# Side-chain changes in an antibody Fv against La-related protein 1

The starting design was an antibody Fv that sat across a mostly helical surface of La-related protein 1 (isoform 2, possibly a single domain of it).

Target sequence: MGSSHHHHHHSQELLKDYIKRQIEYYFSVDNLERDFFLRRKMDADGFLPITLIASFHRVQALTTDISLIFAALKDSKVVEIVDEKVRRREEPEKWPLPP

Starting design: VH: QVQLQESGPGLVAPSQSLSITCTVSGFPLEFEAINWVRQPPGKGLEWLGMIAFGDITSYNSALKSRLSISKDNSKSQVFLKMNSLHTDDTARYYCARQGASGGMYWGQGTTVTVSS VL: DIVLTQSPASLSASVGETVTITCRASGNLDNKVAWYQQKQGKSPQLLVYYADYLEDGVPSRFSGSGSGTQYSLKINSLQPDDFGSYYCQHDGLKWTFGGGTKLEIK

The predicted pose of the binder on its target:
């Protein structure tokens, strides 16, 4: 068991934390009140495809690996994943806007 | 309400350094990307750089050696520093908030004149 | 780095005409394109984002279109208040602006 393996695992956990916090911010009330682009892309149930979220440049700056995004969001208390789509857990249907 | 306000020195001598502060309100600075843009009189818009979550920065390649962008999330402030000023650096300097995949909120800008 | 070529650089048109401004990119922008209007002495004002989404409060006579490397801003039924400069922008990790189009009303 080498220190590089422990260091790599620690760095990957930090990266997942950054990915989670960036994406949770997108679904925060503070952001959604002003982010009409996201709200117009949401379906009626408040879902966005994870592939759309992964295409955002600030997410791409952290990772291009969709599997890592899934892993990062697995334990989120702010968002939930269903069928490769992501939505806010609390009042998810409040936010969609007509296209 | 989202607001951005730039504060700078107005007049600066050549070879000195420029420091501009962008004070923001109506959103949490920590997770946002803040961009700096300048516009020389009568000319187009030139991107200078940005700072985002985790203090991740990116700079205009032609100006990178002279630029530094930093922030203080607790004060809701973003700082632009530009060294070794030339008269060509005379411009209106803006900070702007970048939305998730579109939408921009711009400050009113502050004019900086580099002159003897 | 992406280069944006905006044309025309200047344009004179009459009230009521339809004008089109184009923005061509050196690489695929994936629709991450914004258009701005700038009045003299003012900050840029967002018109269109993500290629064809109209910003709230912008008149519907403005529209954006395009994909890949070529994008356009169209202004139908030109009004006197539309005088000013227009810029396209790639909203990427690094921002890139077009050179601008100065629109003068005859």
């Amino acid at each position: 068991m080498g220190s590089s393996h422990h260091h790599h695992h620690h760095s990957q956990e930090l990266l997942k934390d950054y990915i989670k916090r960036q994406i949770e911010y997108y679904f925060s009330v503070d952001n959604l009140e002003r982010d009409f682009f996201l709200r117009r892309k949401m379906d009626a149930d408040g879902f966005l495809p994870i592939t759309l979220i992964a295409s955002f440049h600030r997410v791409q700056a952290l990772t291009t690996d969709i599997s890592l995004i899934f892993a990062a969001l697995k334990d989120s208390k702010v968002v939930e994943i269903v069928d490769e789509k992501v939505r806010r857990r609390e009042e998810p249907e409040k936010w969609p806007l007509p296209p | 309400q989202v607001q951005l306000q730039e504060s700078g020195p107005g007049l600066v001598a050549p070879s000195q350094s420029l420091s501009i502060t962008c004070t923001v309100s109506g959103f949490p600075l920590e997770f946002e990307a803040i961009n700096w843009v300048r516009q020389p009189p009568g000319k187009g818009l030139e991107w200078l750089g940005m700072i985002a979550f985790g203090d991740i920065t990116s700079y205009n390649s032609a100006l990178k050696s002279r630029l530094s962008i930093s922030k203080d999330n607790s004060k809701s402030q973003v700082f632009l520093k530009m060294n070794s000023l030339h008269t060509d650096d005379t411009a209106r300097y803006y900070c702007a908030r970048q939305g998730a995949s579109g939408g921009m909120y711009w400050g009113q800008g502050t004019t900086v004149t580099v002159s003897s | 780095d992406i280069v944006l070529t905006q044309s025309p650089a200047s344009l004179s048109a009459s009230v009521g005409e339809t004008v089109t401004i184009t923005c061509r990119a050196s690489g695929n922008l994936d629709n991450k394109v914004a258009w701005y209007q700038q009045k003299q002495g003012k900050s840029p004002q967002l018109l269109v984002y993500y290629a064809d989404y109209l910003e709230d409060g912008v008149p519907s006579r403005f529209s954006g279109s395009g994909s890949g490397t070529q994008y356009s801003l169209k202004i139908n039924s030109l009004q006197p208040d539309d005088f000013g400069s227009y810029y396209c922008q790639h909203d990427g990790l690094k921002w890139t602006f077009g050179g601008g189009t100065k629109l003068e009303i005859k």

All structures and binding effects here are model predictions, and experiments might show something different. Numbering runs sequentially along each chain. Binder residues carry a VH or VL label, and unlabelled residues belong to the target.

CDR-H1 gathered around the target's Tyr25, with VH Pro28, VH Phe31 and VH Glu32 all against it, while VH Glu30 formed a salt bridge with Arg21. CDR-H2 reached Tyr18, Arg21 and Leu62, and CDR-H3 met Arg58 and the aromatics Tyr26, Phe37 and Phe56. Three VL tyrosines clustered on Phe37.

## VH P28Y

Tyrosine in place of VH Pro28 was predicted to diminish binding. The CDR-H1 proline had rested against Tyr25, which the tyrosine only grazed, so the compact ring probably fitted this spot better.

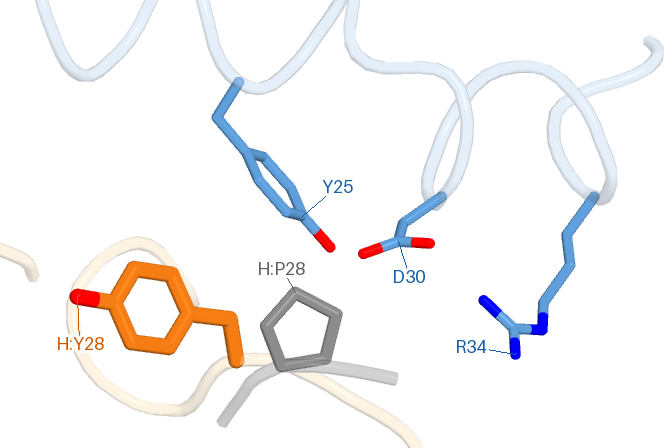
VH P28Y, with the old side chain in gray, the new one in orange, and target Tyr25, Asp30 and Arg34 in blue. Throughout, dashed lines are the polar contacts of just the one model drawn; the text follows the consensus of the predictions, so the two can differ.

## VH I56L

Changing VH Ile56 to leucine in CDR-H2 left predicted binding about the same. Isoleucine had leaned on Leu62, whereas leucine just brushed Ala61, suggesting that the Leu62 contact mattered little. Isoleucine stayed.

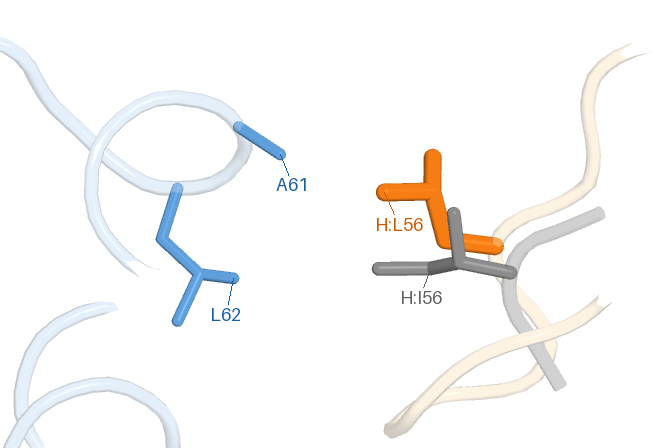
VH I56L beside target Ala61 and Leu62.

## VL L93F

With phenylalanine replacing VL Leu93 in CDR-L3, the design scored about level with the start. The side chain's packing moved from His57 to Ala61, apparently an even trade, and the change was not kept.

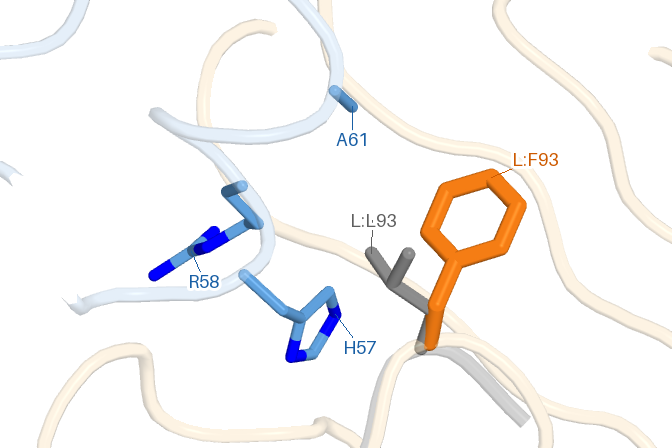
VL L93F with target His57, Arg58 and Ala61.

## VH E32M

Replacing VH Glu32 with methionine was predicted to diminish binding sharply. The CDR-H1 glutamate had both packed against Tyr25 and hydrogen-bonded to it. Methionine could not be placed reliably, so its contacts are unknown, but loss of the carboxylate is a plausible cause.

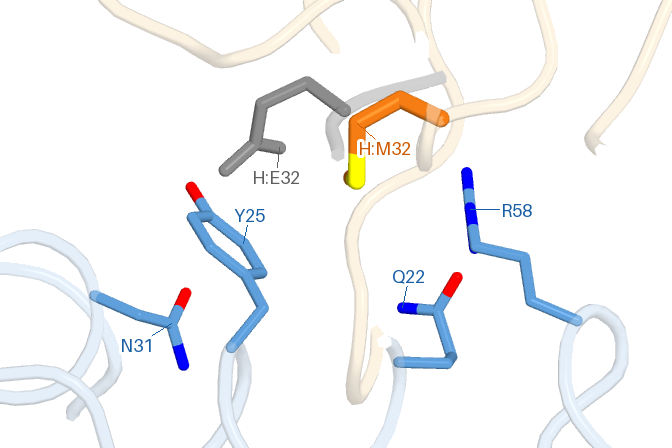
VH E32M with target Gln22, Tyr25, Asn31 and Arg58.

## VH G99P + VL D52S

A design combining proline at VH Gly99 in CDR-H3 with serine at VL Asp52 in CDR-L2 scored below the start. The glycine backbone had hydrogen-bonded to Arg58, while proline held no lasting contact. Neither residue at VL 52 engaged the target steadily. Proline's restricted backbone may have been responsible, although the two changes were not separated.

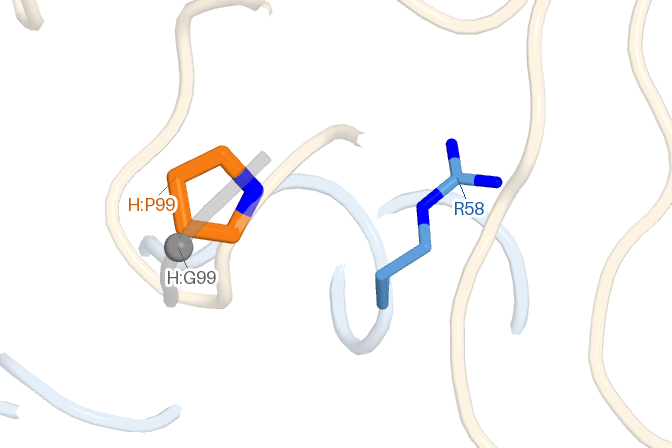
VH G99P next to target Arg58.

## VL K32R

Arginine at VL Lys32 in CDR-L1 diminished predicted binding. Lysine had packed against Ser55, and arginine hydrogen-bonded to that residue's backbone instead. These contacts do not explain the loss.

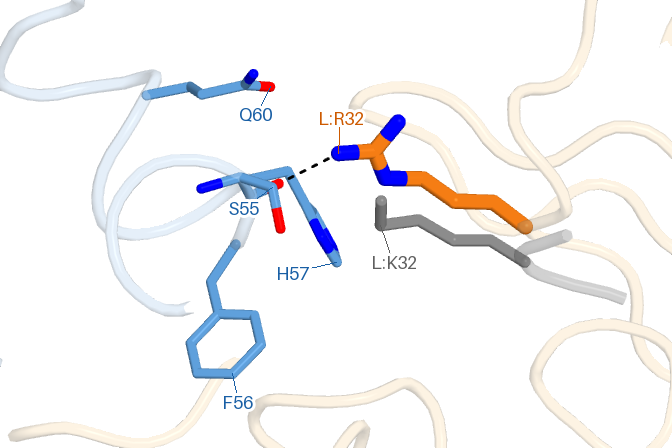
VL K32R with target Ser55, Phe56, His57 and Gln60.

## VH A100S

Serine in place of VH Ala100 was predicted to boost binding, making this the best design so far. Alanine had touched Tyr26 from CDR-H3. Serine kept that contact, added Phe56 and hydrogen-bonded to Asp35. A small hydroxyl seems well suited to a site where a carboxylate lies among aromatic rings.

Elsewhere, VH Glu32 gained a salt bridge to Arg34, and VH Met50 met His57 as VL Leu93 left it.

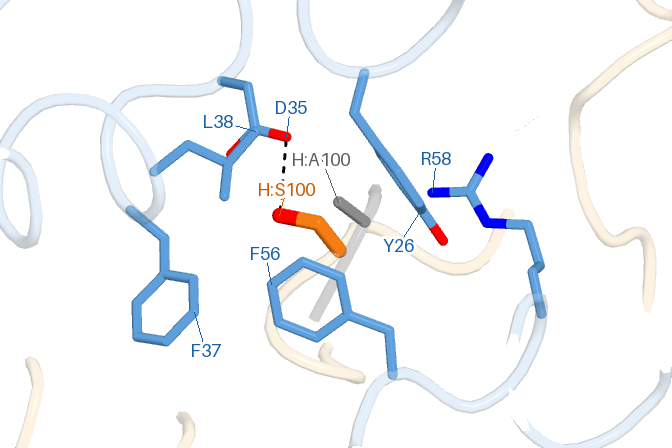
VH A100S among target Tyr26, Asp35, Phe37, Leu38, Phe56 and Arg58.

## VH P28Y on the VH A100S background

Tyrosine at VH Pro28, now alongside VH Ser100, scored below the best design so far. It lay against Asp30 rather than Tyr25, and that contact apparently did not make up for replacing the proline with so large a ring.

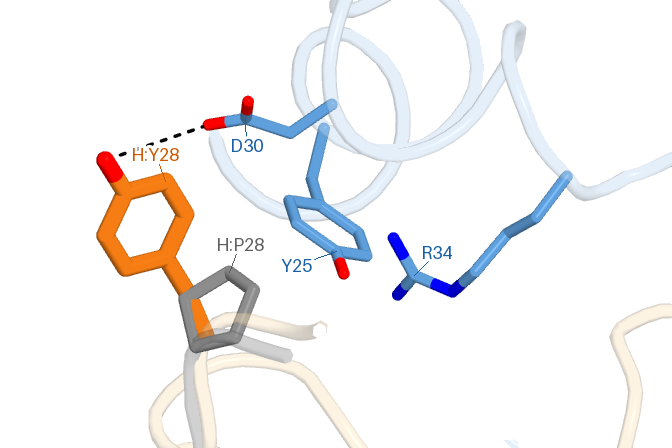
VH P28Y with target Tyr25, Asp30 and Arg34.

## VH A52M

Lengthening VH Ala52 to methionine boosted predicted binding, and the change was carried forward with VH Ser100. The CDR-H2 alanine had made no consistent contact, whereas methionine reached Arg58 and Ala61. Its flexible, nonpolar chain probably covered surface that a methyl group could not reach. Even a charged residue like arginine offers such surface along its aliphatic stem.

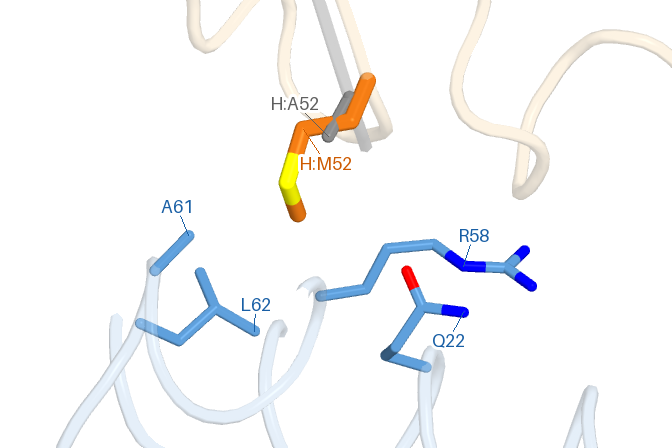
VH A52M with target Gln22, Arg58, Ala61 and Leu62.

## VH F27I

Predicted binding was essentially unchanged when VH Phe27 in CDR-H1 became isoleucine. The new side chain settled against Arg34, which phenylalanine had only skimmed. However, VH Pro28 came off Tyr25 and VH Phe31 lost a backbone hydrogen bond to Gln22. Gain and losses may have cancelled, and phenylalanine was retained.

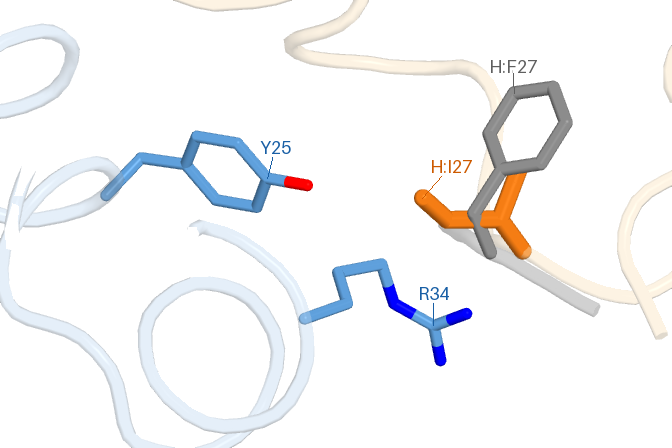
VH F27I beside target Tyr25 and Arg34.

## VH G54L + VL G92S

Leucine at VH Gly54 together with serine at VL Gly92 scored above the best design so far, and both were kept. In CDR-H2, leucine packed against Tyr18, which glycine had hardly reached. In CDR-L3, glycine's backbone hydrogen bond to His57 disappeared, and serine found no stable partner on the target.

Other contacts shifted too. VH Phe31 gained packing with Gln22, VH Ile56 moved from Leu62 to Ala61, VL Tyr53 moved from Phe37 to Arg40, and VL Lys32 lost a hydrogen bond to Gln60. Covering Tyr18 with a hydrophobic side chain is an attractive explanation, but the credit belongs to the pair.

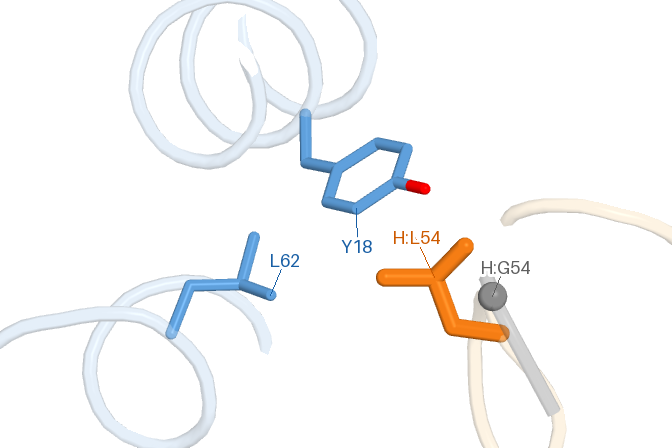
VH G54L with target Tyr18 and Leu62.

## VH P28H

Histidine at VH Pro28 scored about even with the best design so far and was not adopted. Proline by now touched both Tyr25 and Asp30. Histidine gave up Tyr25 but packed against Asp30 and hydrogen-bonded to it, perhaps supplying the compensation that tyrosine had lacked.

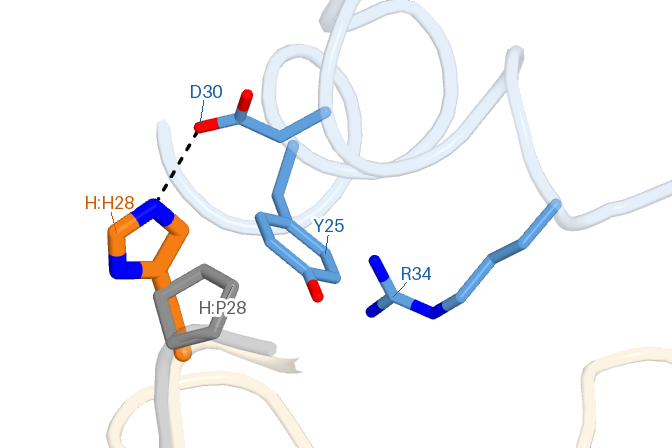
VH P28H with target Tyr25, Asp30 and Arg34.

## VH E32D + VH M52V

Shortening both VH Glu32 to aspartate and VH Met52 to valine was predicted to diminish binding greatly. Aspartate kept the salt bridge to Arg58 but lost the one to Arg34, along with the packing and hydrogen bond at Tyr25. Valine lost Arg58 and scarcely met Ala61.

VH Arg97 also came close to the like-charged Arg58, and several other VH contacts fell away, though VL Tyr53 gained some. Reach probably mattered at both positions, but their shares of the loss cannot be told apart.

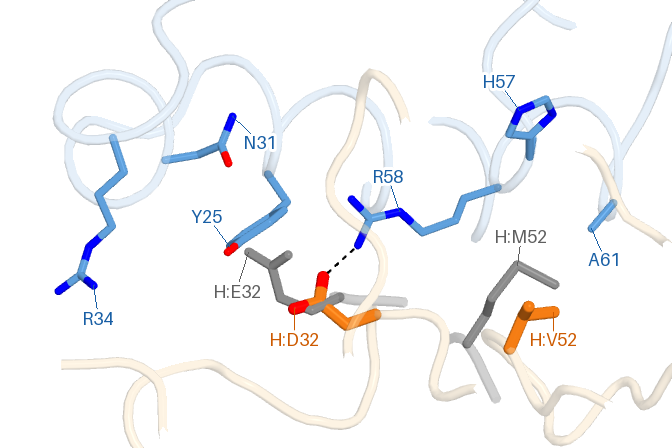
VH E32D + VH M52V with target Tyr25, Asn31, Arg34, His57, Arg58 and Ala61.

## VH S100F

The design with phenylalanine replacing VH Ser100 scored far below the best design so far. The ring kept Tyr26 and spread onto Tyr25, Asn31 and Arg58, but gave up Phe56 and the hydrogen bond to Asp35. Packing was also lost at Gln22, Ala61 and Lys41, despite some gains elsewhere. The bulky ring likely left Asp35 without its partner and disturbed the surrounding fit.

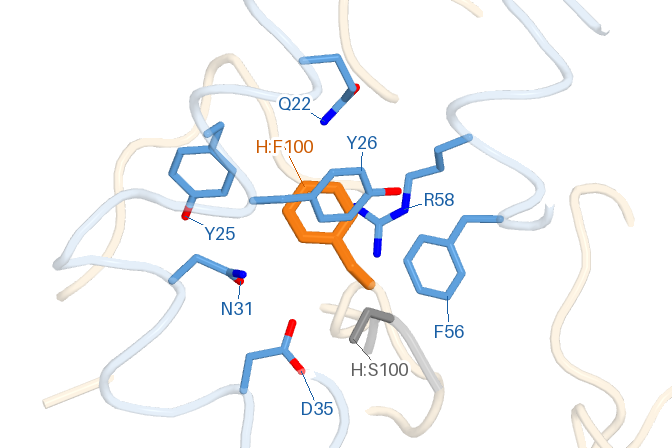
VH S100F among target Gln22, Tyr25, Tyr26, Asn31, Asp35, Phe56 and Arg58.

## VH F53R + VH G99D

Arginine at VH Phe53 plus aspartate at VH Gly99 diminished predicted binding by a wide margin. The CDR-H2 phenylalanine had lain against Tyr18 and Arg21. Arginine still packed against Tyr18 and hydrogen-bonded to its backbone, but brought a positive charge next to Arg21. The aspartate made a backbone hydrogen bond to Arg58, which glycine by then touched only lightly. Charge repulsion is a reasonable suspect, although losing glycine's flexibility in CDR-H3 could also have contributed.

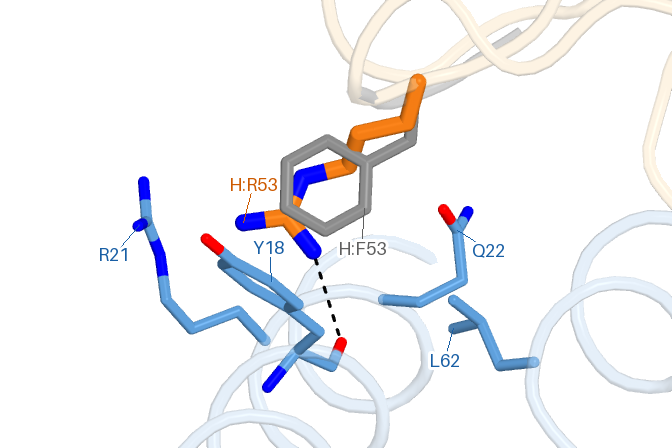
VH F53R with target Tyr18, Arg21, Gln22 and Leu62.

## VH A52M + VH G54L + VH A100S + VL G92S

The best design overall carried these four changes. It scored far above the start, and its interface was predicted with confidence.

Final design: VH: QVQLQESGPGLVAPSQSLSITCTVSGFPLEFEAINWVRQPPGKGLEWLGMIMFLDITSYNSALKSRLSISKDNSKSQVFLKMNSLHTDDTARYYCARQGSSGGMYWGQGTTVTVSS VL: DIVLTQSPASLSASVGETVTITCRASGNLDNKVAWYQQKQGKSPQLLVYYADYLEDGVPSRFSGSGSGTQYSLKINSLQPDDFGSYYCQHDSLKWTFGGGTKLEIK

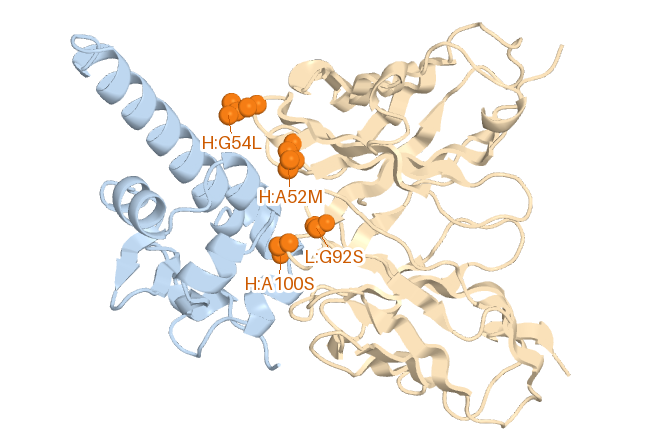
The final complex, with the target in pale blue, the binder in pale orange, and the side chains that differ from the start as orange spheres.

## What this target wants from a binder

The predictions favor an interface led by VH, with polar groups of the right length. VH 100 did best as serine, small enough to sit against Tyr26 and Phe56 while bonding to Asp35. VH 32 did best as glutamate, which reached Tyr25, Arg34 and Arg58.

In CDR-H2 they favor hydrophobic reach: methionine at VH 52 against Arg58 and Ala61 and, on the weaker evidence of paired changes, phenylalanine at VH 53 and leucine at VH 54 against Tyr18. VH Phe31 and the VL tyrosines around Phe37, Arg40 and Lys41 supplied further packing but were never varied. VH 27, VH 56 and VL 93 each tolerated a hydrophobic swap, and VH 28 accepted proline or histidine.

The models argue against tyrosine at VH 28, methionine at VH 32, phenylalanine at VH 100 and arginine at VL 32. More tentatively, they disfavor shortening VH 32 and VH 52, replacing VH Gly99, and placing a positive charge beside the target's Arg21.